User: The target is a four-carbon acid sugar kinase N-terminal domain-containing protein from Comamonadaceae.

Target sequence: MSFSDRRWRILADDLTGALDTAAAFCGRGDVPVYLAPPSVFGVGPVEAVATGTRDLALGGMAAMLQACLPWFTGPGHRAFKKVDSLLRGNSLAEVAWLLRHGGFDGVVFAPAFPAQGRFTRNGHHWVGQPHAPGVPTDAIRLPDAFASLGLAVHLCQPPDGLPSGGVLMPDVTSDADLARLASLASAIDADRWLWCGSAGLAWALARQAEHAPLAGGGSSPGLTHLVTASRHPVLRGQLQRLEATGVRCEDLASPHPLPAEAAEAALREHTRRLVATLPRPDNLVVVGGDTLLALCRAAGVQGLQAGPGPRGGWGAARLQGGVWHGVTCYSRSGAFGAPDDLSALLATLTVTSTEKEHTA

Starting minibinder: SESDEERIARLSPRYHEYLLENFQGYDPADEEDGNGANDGILDDGLEEFLLEMSDDDAVLFRQYRRKVRFKRQAKAFNELE

Model: All structures and binding effects discussed here are computed predictions, not laboratory measurements.

User: If we make Q24I and L51I in the binder, do we lose affinity?

Model: No, predicted affinity is kept, and the starting design remains the incumbent. Loop residue 24 grazes target P259 either way, while position 51 in helix 3 gives up only a faint contact with target P233.

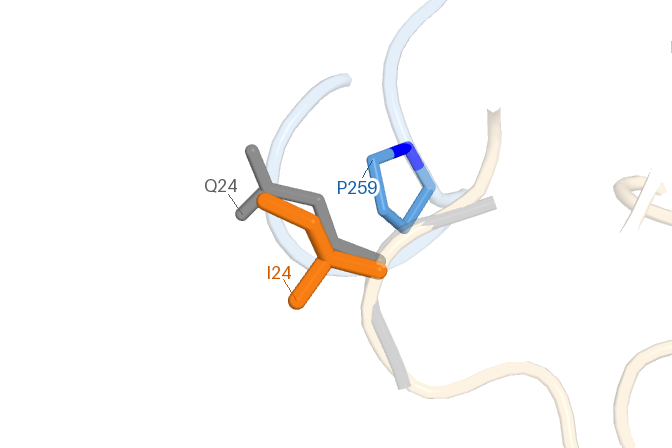
Q24I beside target P259, with the old binder overlaid on the new pose, the old side chain gray, the new orange and the target blue. Only one of the repeated predictions is pictured each time, with dashes for its possible hydrogen bonds; the text follows the consensus of the predictions, so the two can differ.

User: Does the K67A mutant outperform the incumbent at binding?

Model: No, they are predicted to perform alike, so the incumbent stays. Shortening this helix 4 lysine removes its packing on target I140, and binder V59 leaves target V135. Both contacts appear dispensable.

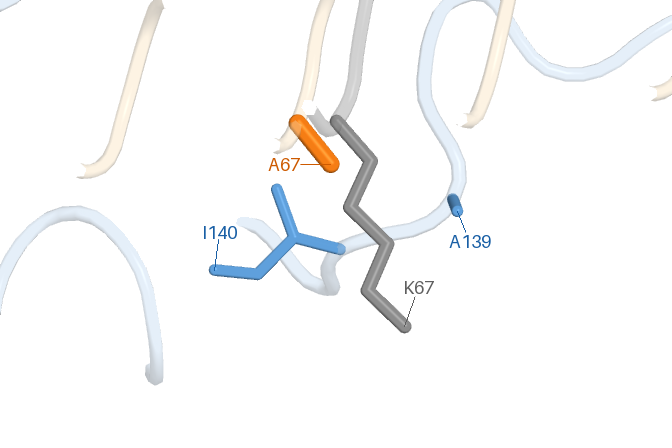
K67A with target A139 and I140.

User: Is R69N going to bind worse?

Model: No, about equally in the prediction, and it is not adopted. R69 in helix 4 only brushes target G89, and asparagine finds no steady partner. Binder N35 also loses its backbone hydrogen bond to target L58, at no evident cost.

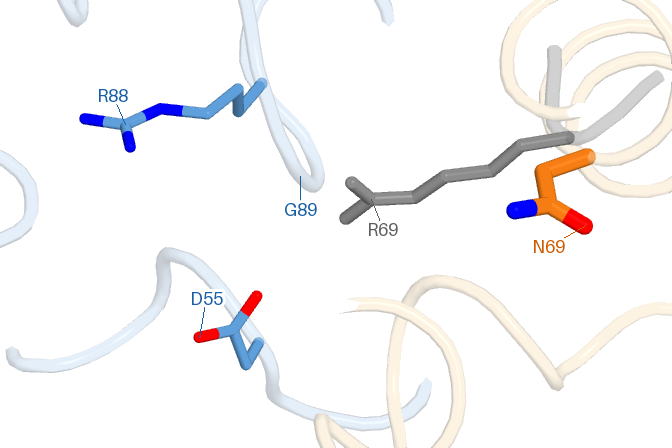
R69N with target D55, R88 and G89.

User: If we make F70T and F77W, do we lose affinity?

Model: Yes, predicted affinity falls. In helix 4, F70 rests against target L92, A145 and L149, whereas threonine reaches only A145. W77 keeps the partners of F77 and adds target L58, but binder N35 and N78 lose hydrogen bonds. Reduced hydrophobic coverage at 70 may matter, though neither mutation is isolated.

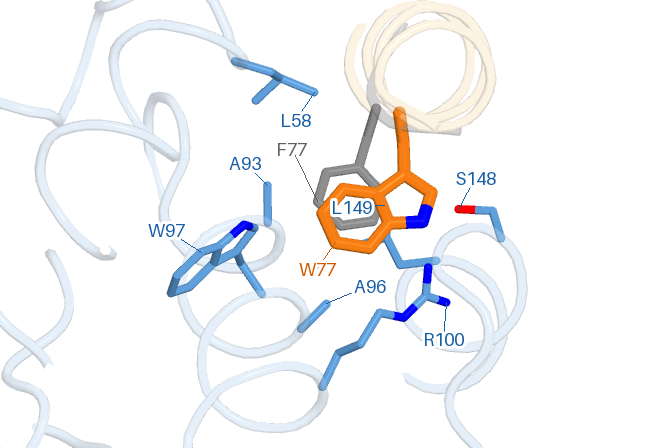
F77W with target L58, A93, A96, W97, R100 and L149.

User: Does F77M alone outperform the incumbent?

Model: No, it is predicted to underperform. F77 sits in a largely nonpolar pocket of target A93, A96, W97, R100 and L149. Methionine reaches much of this plus target L58, which binder Q73 releases. A flexible chain probably fills the pocket less well than a rigid ring.

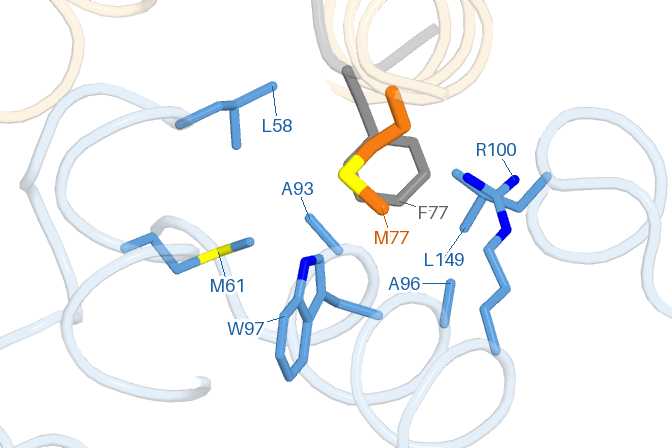
F77M with target L58, A93, A96, W97, R100 and L149.

User: Is N35D going to bind worse?

Model: No, it is predicted to bind better and becomes the incumbent. This loop residue trades its backbone hydrogen bond with target L58 for packing on target A57. Binder Q63 gains target A139, while binder Q73 loses target L58. These exchanges do not clearly explain the gain.

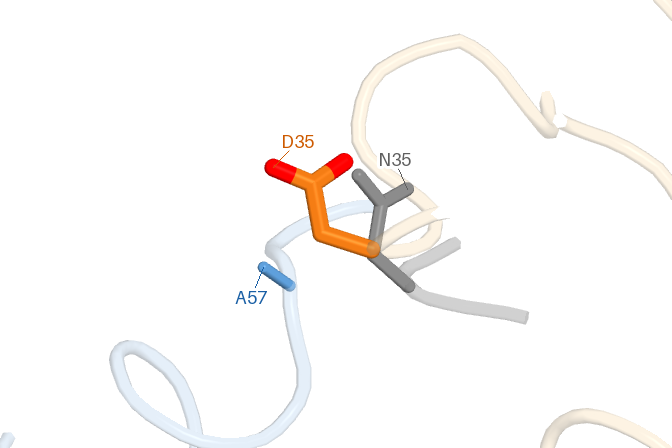
N35D with target A57.

User: If we add G40N and F77M, do we lose affinity?

Model: Yes, computed affinity falls. In helix 3, N40 settles against target D55, which glycine hardly reaches. M77 picks up target L58 but gives up packing on A96 and R100, making a backbone hydrogen bond to the latter. F77M is the likelier cause, since it also loses alone.

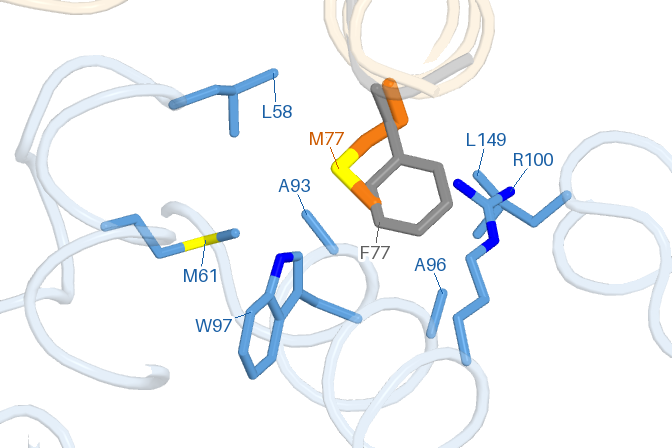
F77M with target L58, M61, A93, A96, W97, R100 and L149.

User: Does A37M with G45L outperform the incumbent?

Model: Yes, it outperforms in the prediction, and both mutations join N35D. In the loop, M37 packs against target A57, where alanine only skims D55 and A260. In helix 3, L45 reaches target P257, where glycine has no steady contact. Binder F23 also spreads onto target L258 and P259, although binder I41 leaves L258. Added nonpolar contact plausibly helps, but the credit belongs to the pair.

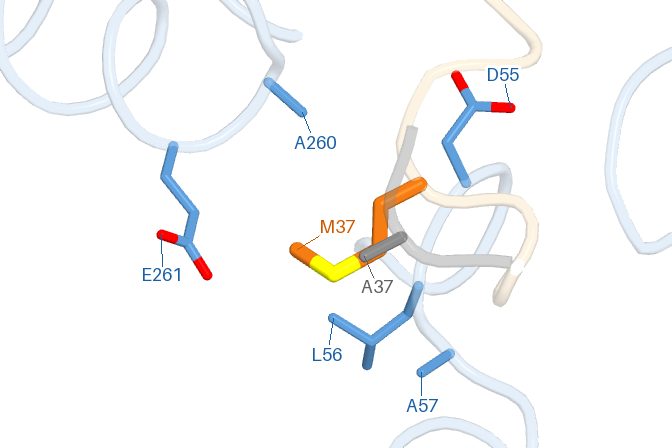
A37M with target D55, L56, A57, A260 and E261.

User: Is the mutant with D44T and Q73N going to bind worse?

Model: Yes, far worse by prediction. Q73 in helix 4 hydrogen-bonds to the backbone of target G89, and the shorter asparagine merely grazes it and L58. Position 44 in helix 3 stays marginal beside target R231, while binder N38 loses its hydrogen bond to target A260. Lost reach at 73 may be responsible, but D44T cannot be excluded.

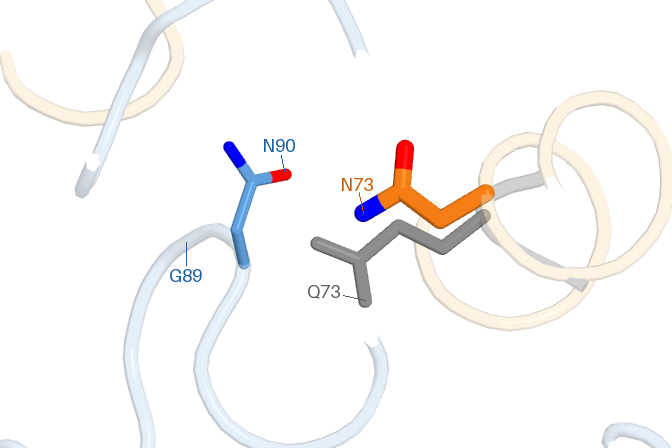
Q73N with target G89 and N90.

User: If we make E48R and R66K, do we lose affinity?

Model: Yes, modelled affinity falls. E48R in helix 3 replaces a negative charge near target R231 with a positive one. In helix 4, K66 swaps light contact with target L86 and D138 for packing on T137 and A139 and a hydrogen bond to the T137 backbone. Repulsion at 48 may outweigh those additions.

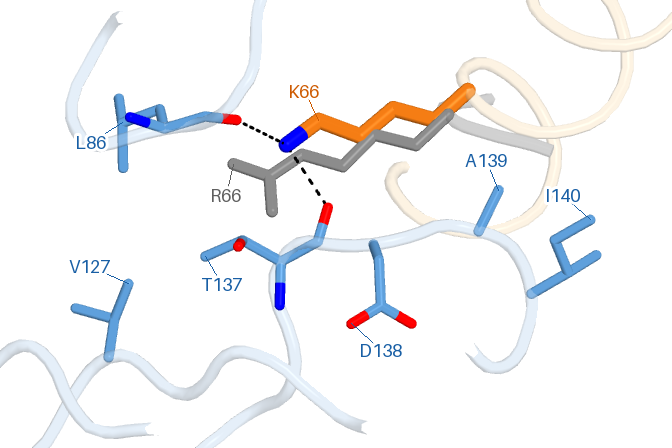
R66K with target L86, T137, D138 and A139.

User: Does F77S outperform the incumbent?

Model: No, it is predicted to underperform by a wide margin. The binder can no longer be placed reliably on the target. Small, polar serine presumably leaves the pocket unfilled, suggesting that F77 anchors the interface.

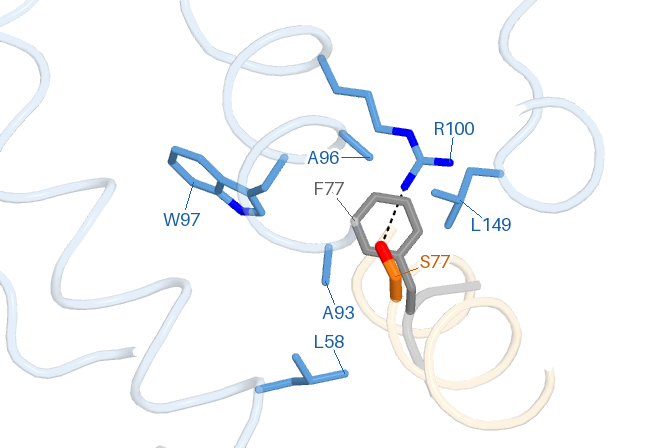
F77S with target L58, A93, A96, W97, R100 and L149.

User: Is F23R with F77Y going to bind worse?

Model: Yes, predicted binding is worse. Loop residue F23 covers target P257, L258 and P259, whereas arginine only brushes P259. Y77 hydrogen-bonds to the backbone of target A96 and W97 but loses packing on A93 and R100. Both mutations bring polarity to nonpolar surfaces, so either could hurt.

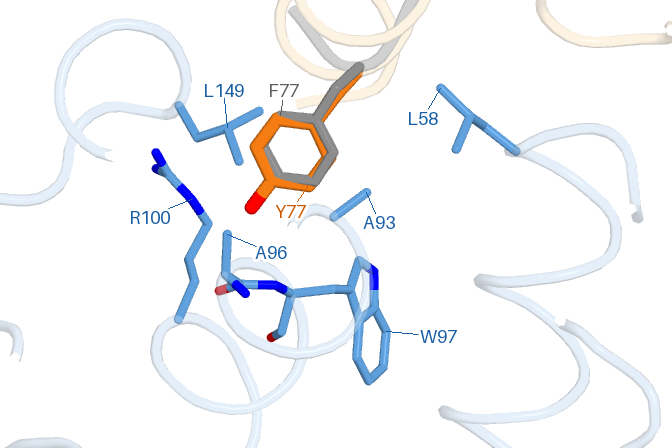
F77Y with target L58, A93, A96, W97, R100 and L149.

User: If we make N38Q and A76F, do we lose affinity?

Model: Yes, affinity is expected to fall. Position 38 in helix 3 moves its hydrogen bond from the backbone of target A260 to that of D55, while position 76 in helix 4 stays against target L58. The binder shifts, and its F23 leaves target P257 through P259 for E261. Either larger side chain might drive that displacement.

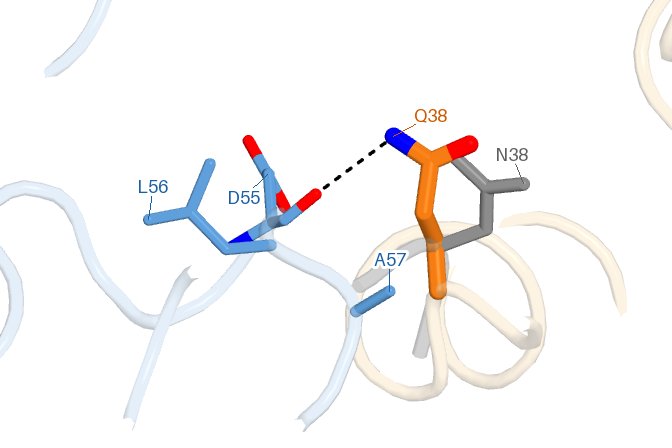
N38Q with target D55, L56 and A57, the old binder overlaid on the new pose.

User: Does P13A with K67A outperform the incumbent?

Model: Yes, it is predicted to outperform and becomes the incumbent. Neither position 13 in helix 1 nor 67 in helix 4 steadily touches the target just before or after this change. Binder R66 gains packing on target T137, but contacts explain little here. K67A alone is neutral in the starting design, a different background, so P13A cannot take sole credit.

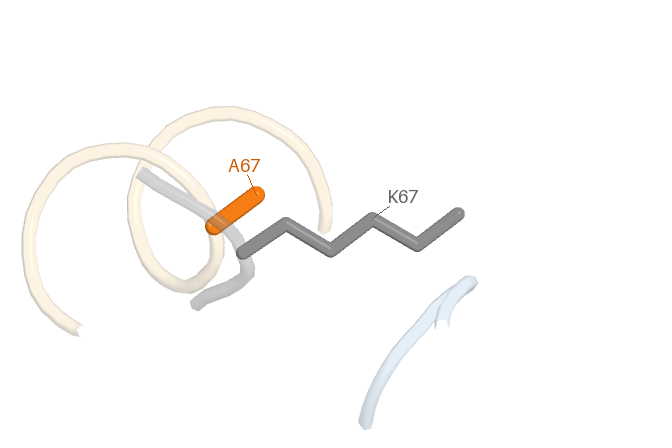
K67A, with no target residue near enough to draw.

User: Is D39E with F77D going to bind worse?

Model: Yes, far worse in the prediction, with no dependable bound arrangement. D39 in helix 3 lies near target D55, and glutamate retains that like charge. F77D replaces the pocket's ring with a small charged group, probably costly given F77S, though the two mutations are not separated.

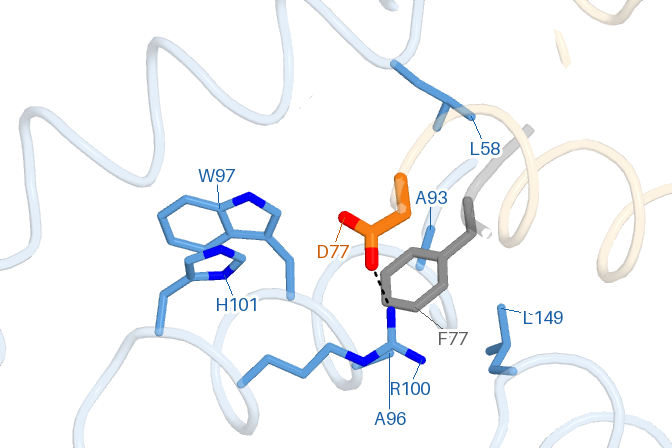
F77D with target A93, A96, W97, R100, H101 and L149.

User: Which design is best overall?

Model: The one carrying P13A, N35D, A37M, G45L and K67A, which is predicted to bind far better than the start.

Its sequence: SESDEERIARLSARYHEYLLENFQGYDPADEEDGDGMNDGILDDLLEEFLLEMSDDDAVLFRQYRRAVRFKRQAKAFNELE

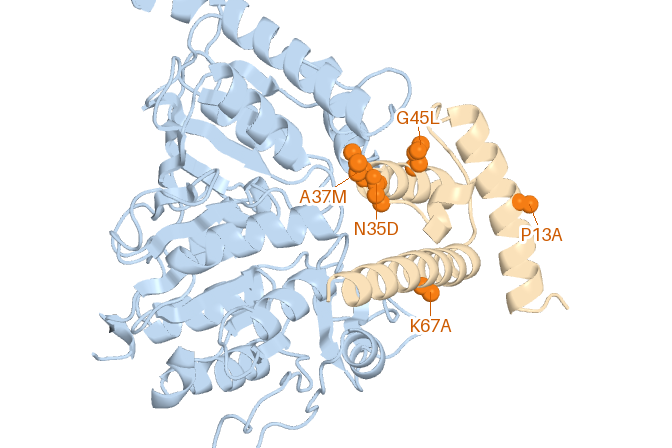
The final complex, with the target pale blue, the binder pale orange and the mutated side chains as orange spheres.

User: What does this target want from a binder?

Model: The predictions favor phenylalanine at binder position 77, in the pocket around target W97 and L149. Methionine and serine lose alone, and tryptophan, tyrosine and aspartate lose in paired mutants. Nearby, binder F70 covers target L92, A145 and L149, while binder A76 and L80 meet target L58. Nonpolar F23, I41 and L45 on the binder cover a second patch, target P257 through A260.

The favored design keeps D35 and M37 in its loop. Its N38, Q63, Q73 and N78 hydrogen-bond to the target backbone, and its E48, R66 and E81 form salt bridges with target R231, D138 and R100, respectively.

Above all, the predictions argue against small polar or charged residues at 77. Less certainly, because the evidence comes from pairs, they discourage arginine at 23 or 48, shorter side chains at 70 or 73, and enlarging 38 and 76 together.